Designing an antibody Fv against a PPOX class F420-dependent oxidoreductase

The starting design is an antibody Fv that meets its target, a PPOX class F420-dependent oxidoreductase, mostly through the light chain.

Target sequence: MASIPESFHDLFERETYAHFATVMPDGTPQVTPVWVDYDVEADRVLVNTARGRRKEQNASRDPKVGLSMVDPDDPYRFVSVRGEVDELTEEGAVEHINELARRYMDAEEYPGLDEEEGARVQIRIRPDDVAAGGAD

Starting design: VH: QLQLQESGPGLVKPSETLTLTCTVSGGSISDPTDFWVWIRQPPGKGLEWIGHIQVDGATDYNPSLKSRVTVSVDTSKNQFSLKLNSVAATDTALYYCARLNSRGLGGAPAIWGQGTLVTVSS VL: QSALTQPASVSGSPGQSITISCTGTSSDDLLEHGVSWYQQHPGKAPELMIYKIIKRPSGVSDRFSGSKSGNTASLTISGLQAEDEADYYCSSLPGLYSRVFGGGTKLTVL

Predicted complex (target, then binder):
């Protein structure tokens, strides 16, 4: 069991984009940019998406995932996570995407949420292996 | 004020290699968070991303062009360049260089050159 | 070809508001985390008007606004003026291998 080093928690508190890797039905990786969050108490990396999206379908079928993020101010400062999805939940997912919209967009709410076809879902990822590096 | 200027031939024969250079002024190719970008626009059509380079030489290319494209950087001349091999009439386009920075504007390319028209014709 | 679909043209009269749409697919996350909009006058390079779905760069008129509803991003121009006649392109945030541009929309001011 691994956790994100405290000196790298700032990357989850800023507008840091992450690349999120999920497994396609044929076993090949799909990688997409995502907003990312970290639940320190639970030691879970969080990704918010909606039902029916490719990353949601992939993660629902196969829990093996990867995530990589780079400090936007220092491309040599990074966090890399290999882990497994242990929960995909709609509970609290709307509140969560609104929190992310405040962080990444300076918006009180995520735009157009009521018109989305699929319900919002929070993907909760248990970190199994964490690599972090670069300048303080 | 950062400025970008494309240079190169206006006419290239089919099957030859197109080489374009972008000269950067009012700033330098030195910051690892800058991405130096090539984009093209065929006459009367939309914008097509070609690829980009960072100061350390790291590149990323549009998959549809990857087999024919090379982007390079020369920090001593403050320039970056595009080579496109085996050109055809469909490569006729206005070619732009641009700069984006990972720290600002959501990673959108915001500073563009004026563009240079390249015609592929026999 | 483009993963982002825009109408080929829109038109409006001076003083009106118009909206240009940019739609991705429901299984594709291209619009979820950011959309930018570019204005291109004939013979000129594109100019960034909107980034991060809703934000304006410094110097861009507040007549230009961005929004997103579901899998459709929109650029709205209020108080339409003759100089707004141009081509408009949406673009998604960087993907793994390439940035994606919409096919473009020609705005005509009547």

All structures and binding effects here are computed, not measured, and may be mistaken. Residues are numbered sequentially along each chain, without an antibody numbering scheme. Those marked heavy or light are the binder's, and the rest are the target's.

In CDR-L1, light D29 and light E32 face a basic patch formed by target R53, K55 and R120, while light H33 lies against V34 and W35. CDR-L2 covers M105 and forms salt bridges with E15 and D106. The heavy loops meet the target loop running from P72 to Y76.

1. Light S26 grazes target R53 and E117, and light S27 shares a backbone hydrogen bond with R54. What does light S26N/S27K do? Result: The variant is a poorer predicted binder than the start, which remains the current lead. It has no reliable pose, so its contacts are unknown, but a lysine may be unwelcome beside the target's arginines.

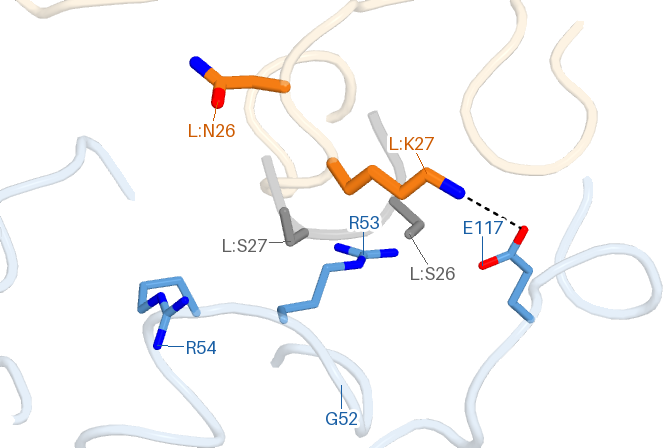
Light S26N/S27K near target G52, R53, R54 and E117, with old side chains gray, new ones orange and target residues blue. The close-ups each come from a single predicted structure, whose polar contacts are dashed; the text counts only contacts that most of the models share.

2. Heavy R103 rests against target D73. How does a branched hydrocarbon fare there, in heavy R103I? Result: This mutation gives a poorer predicted binder that cannot be placed with confidence. Isoleucine may lack the reach and positive charge that suit an aspartate neighbor.

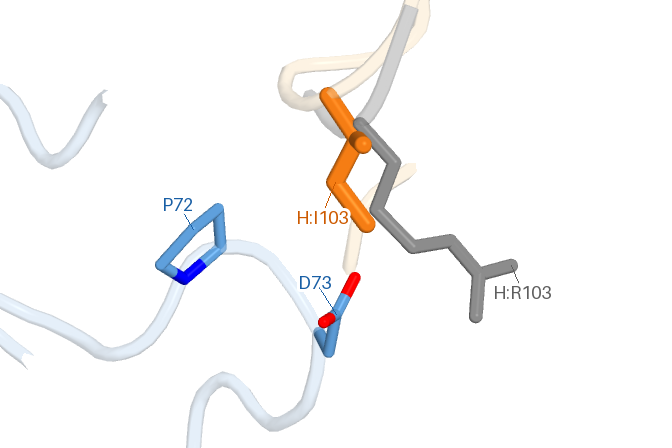
Heavy R103I beside target P72 and D73.

3. Heavy S102 hydrogen-bonds to the backbone of target P72, heavy R103 meets D73, and light I53 touches M105. What follows from heavy S102N/R103L with light I53A? Result: The combination is a poorer predicted binder, and its pose is uncertain. Losing the arginine or shrinking the cover over M105 could matter, though this round cannot separate the mutations.

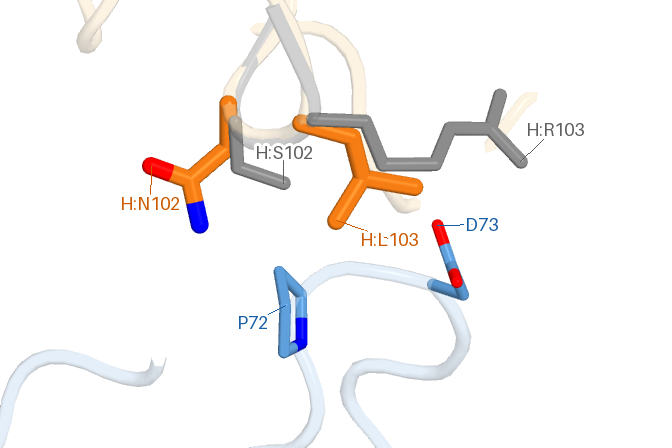
Heavy S102N/R103L, overlaid on the earlier pose, with target P72 and D73.

4. Light E32 forms salt bridges with target R53, K55 and R120, and light I54 leans on M105. What if both become aromatic, in light E32W/I54Y? Result: We get a poorer predicted binder with no dependable pose. Removing the acid from the basic patch is a plausible cause, but the tyrosine may contribute.

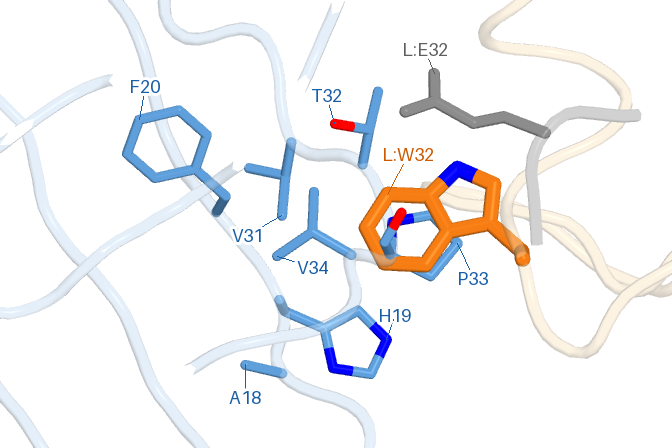
Light E32W, overlaid on the earlier pose, with target A18 to F20 and V31 to V34.

5. Return to heavy R103, beside target D73. What happens when heavy R103G removes the side chain altogether? Result: It is a poorer predicted binder, without a settled placement. Since isoleucine and glycine both fall short, arginine's length and charge probably matter here.

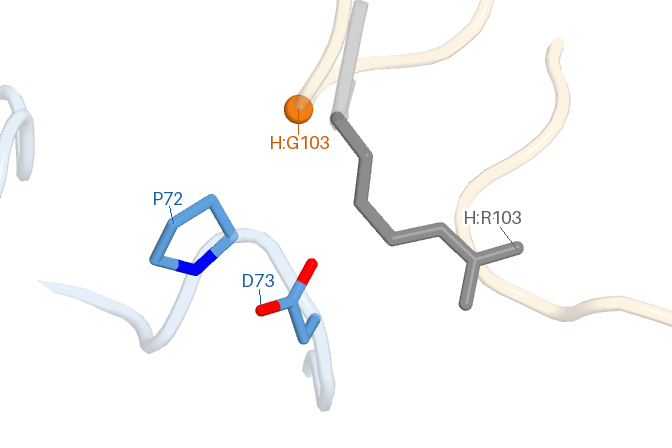
Heavy R103G beside target P72 and D73.

6. Heavy P32 sits against target P75. What does a much larger ring do, in heavy P32W? Result: Tryptophan makes a poorer predicted binder, and no trustworthy contacts emerge. It may be too bulky, or CDR-H1 may depend on proline's rigidity.

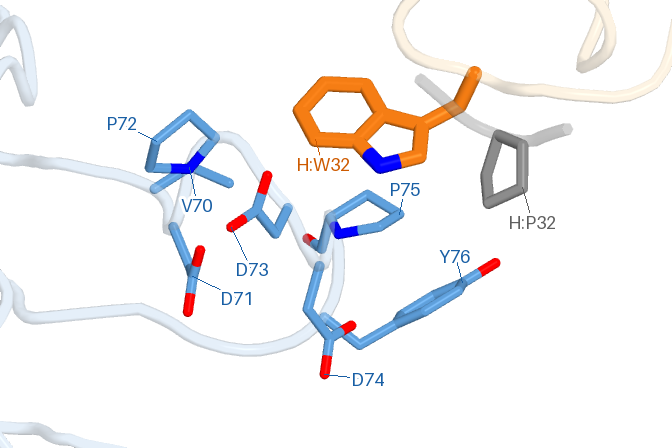
Heavy P32W with the target stretch from V70 to Y76.

7. Heavy D56 hydrogen-bonds to target Y76, and light L93 touches Y17. What comes of heavy D56A with light L93H? Result: The variant is a comparable predicted binder, and the current lead stays. Neither new residue keeps a steady contact, and heavy S102 loses its bond to P72. These interactions may therefore contribute little in the starting design.

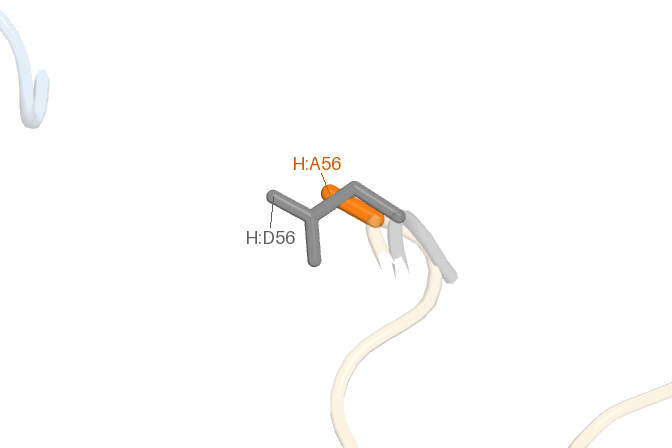
Heavy D56A, with the old binder overlaid on the new pose and no target residue near enough to draw.

8. Heavy G107, in CDR-H3, has no lasting contact with the target. What does heavy G107L change? Result: This is a far better predicted binder and becomes the current lead. The leucine packs against target Y17, while light L93 leaves that ring and light L96 gains contact with P33. A nonpolar side chain probably fills space that glycine leaves empty, and as the only mutation it earns the credit.

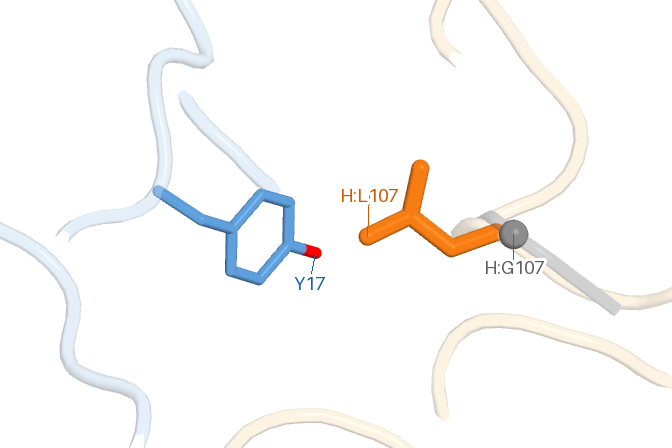
Heavy G107L beside target Y17.

9. In the current lead, light I53 contacts target M105 and P111, and light L93 only brushes P33. How does light I53L/L93W compare? Result: It is a far poorer predicted binder, with its pose unresolved. Tryptophan might crowd the packing around Y17 and P33, or leucine might fit M105 less well than its isomer does.

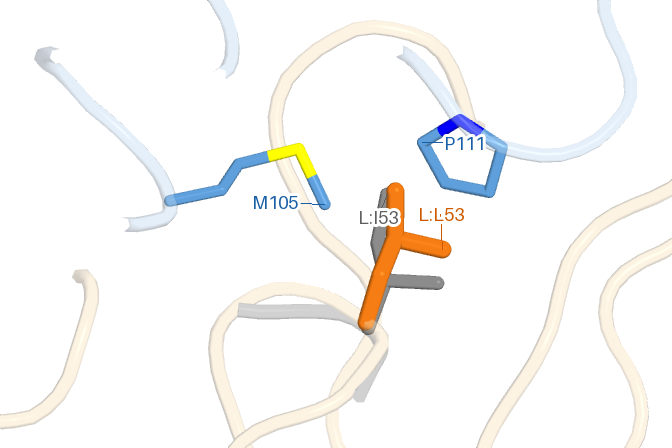
Light I53L beside target M105 and P111.

10. Light D29 forms a salt bridge with target K55, and light I53 spans M105 and P111. What if both grow, in light D29E/I53F? Result: A far poorer predicted binder emerges. The glutamate keeps the salt bridge and hydrogen-bonds to the backbone of R54 and K55, while light S26 and light E32 gain bonds to E117 and T49, respectively. The phenylalanine keeps M105 but loses P111. With so much gained, the contacts do not readily explain the large drop.

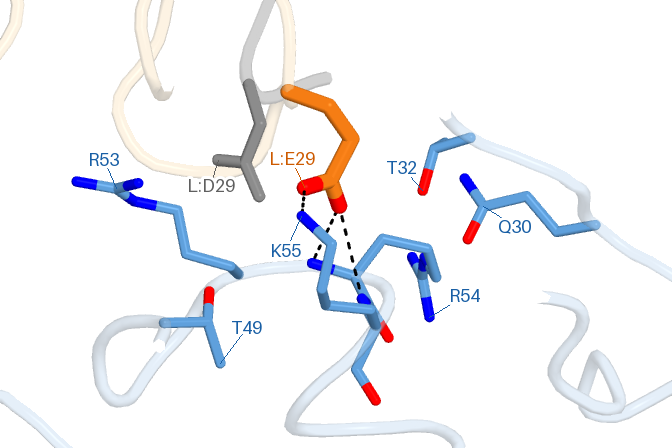
Light D29E among target Q30, T32, T49, R53, R54 and K55.

11. Light I53 lies on target M105 and P111, light K55 pairs with D106, and light L96 nestles among Y17, H19 and P33. What should we expect of light I53L/K55N/L96F? Result: Together they make a far poorer predicted binder that has no reliable placement. A lost charge pair, an oversized ring or altered branching over M105 could each be responsible.

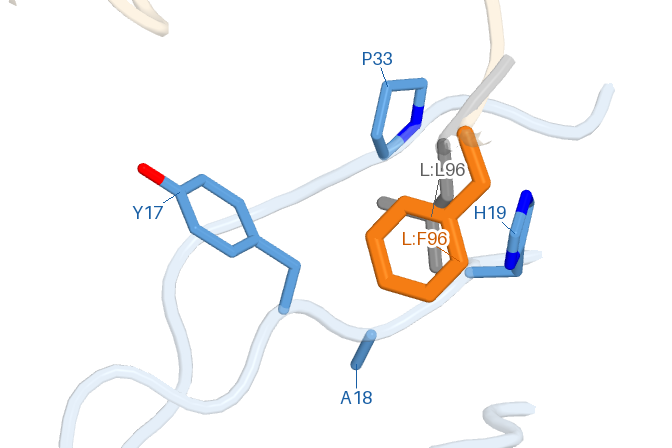
Light L96F with target Y17, A18, H19 and P33.

12. Heavy S102 bonds to the backbone of target P72, while heavy L107 and light L96 both touch Y17. Where does heavy S102A/L107I with light L96Q take us? Result: The design is a far poorer predicted binder, and its contacts cannot be assigned. A polar glutamine and a differently branched isoleucine may disturb the packing around Y17, and alanine lacks serine's hydroxyl.

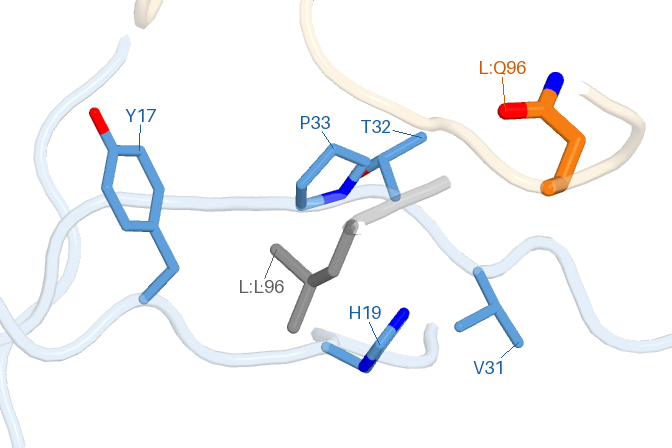
Light L96Q, overlaid on the earlier pose, with target Y17, H19 and V31 to P33.

13. Light D29 pairs with target K55, and light E32 with R53 and R120. What is the effect of light D29Y/E32Y? Result: The tyrosines yield a far poorer predicted binder of uncertain pose. As in round 4, the likely lesson is that aromatic rings cannot replace negative charge at this basic patch.

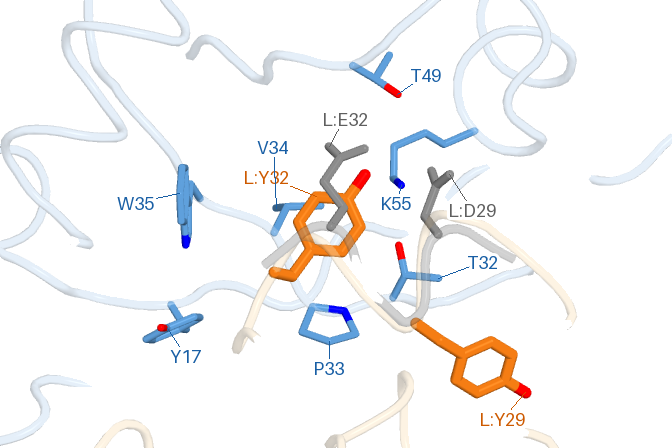
Light D29Y/E32Y, overlaid on the earlier pose, with target Y17, T32 to W35, T49 and K55.

14. Heavy T33 presses against target D73. What does heavy T33G do? Result: It is a poorer predicted binder than the current lead. The D73 contact disappears, and light E32 now sits near the similarly charged E116. Lost packing and a looser loop may explain the decline.

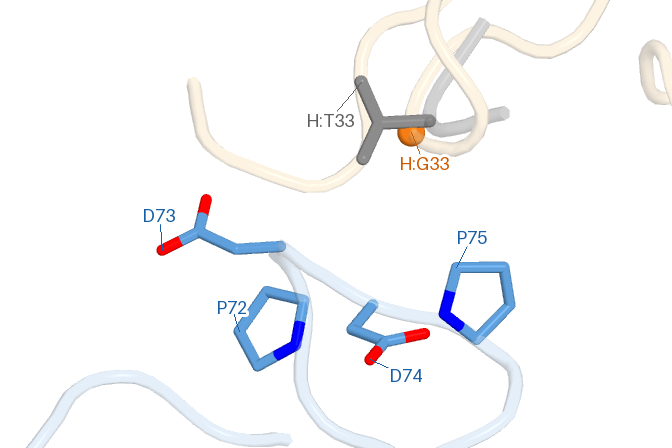
Heavy T33G beside target P72, D73, D74 and P75.

15. Heavy L100 makes no steady contact with the target. What happens with a charge there, in heavy L100E? Result: Glutamate gives a far poorer predicted binder with no clear pose. Target contacts offer no explanation, though the leucine may support the shape of CDR-H3 from within.

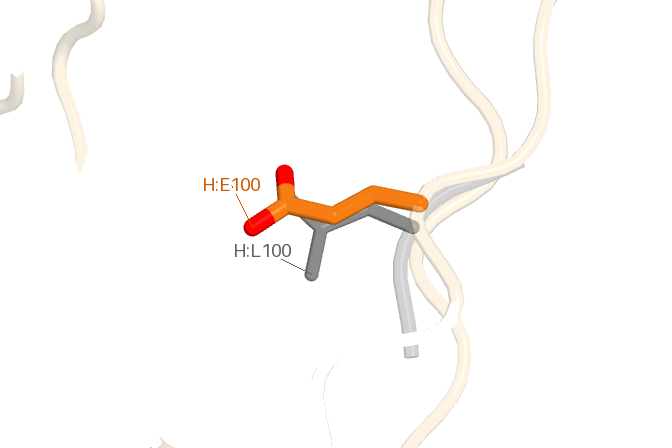
Heavy L100E, with no target residue near enough to draw.

16. Heavy D56 hydrogen-bonds to target Y76, light L30 has no steady partner, and light H33 lies along P33, V34 and W35. How does heavy D56N with light L30A/H33I fare? Result: The variant is a far better predicted binder and takes over as the current lead. Light I33 keeps the histidine's neighbors and adds Y17, heavy N56 both bonds to and packs against Y76, and light A30 stays out of steady contact. Fuller nonpolar packing at Y17 is a plausible reason, although no mutation is tested alone.

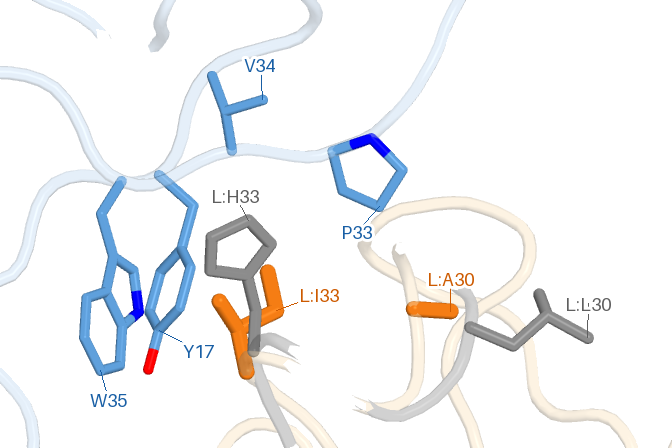
Light L30A/H33I with target Y17, P33, V34 and W35.

17. Light A30 has no steady target contact, and light G95 just skims H19. What about light A30L/G95A, which restores the earlier leucine? Result: The pair gives a better predicted binder and is carried forward. Light L30 still has no steady partner, and light A95 only grazes H19 and P33. Light L96 gains a backbone hydrogen bond to H19, while light I33 loses V34. Alanine may steady CDR-L3, but the restored leucine could also contribute.

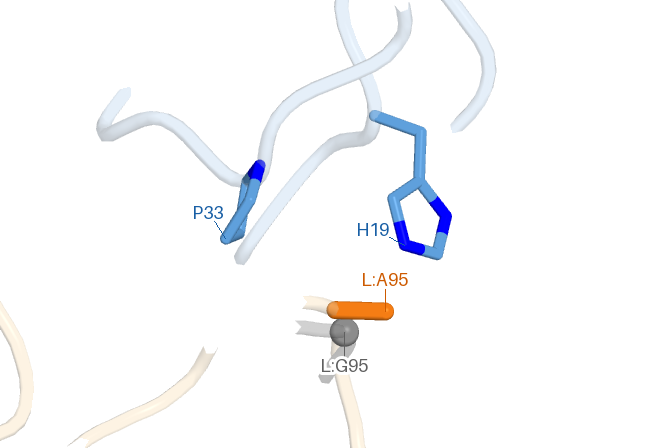
Light G95A beside target H19 and P33.

The best design overall is the one from round 17, a far better predicted binder than the start, with a confidently modelled interface. It carries heavy D56N/G107L and light H33I/G95A.

Final design: VH: QLQLQESGPGLVKPSETLTLTCTVSGGSISDPTDFWVWIRQPPGKGLEWIGHIQVNGATDYNPSLKSRVTVSVDTSKNQFSLKLNSVAATDTALYYCARLNSRGLGLAPAIWGQGTLVTVSS VL: QSALTQPASVSGSPGQSITISCTGTSSDDLLEIGVSWYQQHPGKAPELMIYKIIKRPSGVSDRFSGSKSGNTASLTISGLQAEDEADYYCSSLPALYSRVFGGGTKLTVL

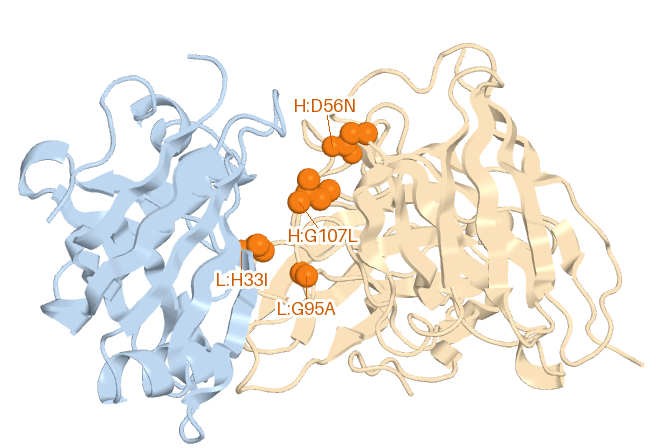
The whole final complex, with the target pale blue, the binder pale orange and side chains that differ from the start as orange spheres.

What, then, does this target want? The predictions favor aliphatic side chains around target Y17, H19, P33 and W35, supplied by heavy L107, light I33 and light L96, with the clearest evidence for heavy L107. They also favor matched charges: light D28, D29 and E32 face the basic patch of target R53, R54, K55 and R120, while light K52, light K55 and heavy R103 pair with target E15, D106 and D73, respectively.

Around these, the favored design keeps light I53 and light I54 over M105, the compact heavy P32 and heavy T33 against P75 and D73, and small hydrogen-bonding side chains at heavy N56 and heavy S102. The predictions disfavor replacing heavy R103 with isoleucine or glycine, trimming heavy T33, or putting an acid at heavy L100. Every variant that introduces tryptophan, tyrosine or phenylalanine is also a poorer predicted binder, though only heavy P32W tests such a ring alone.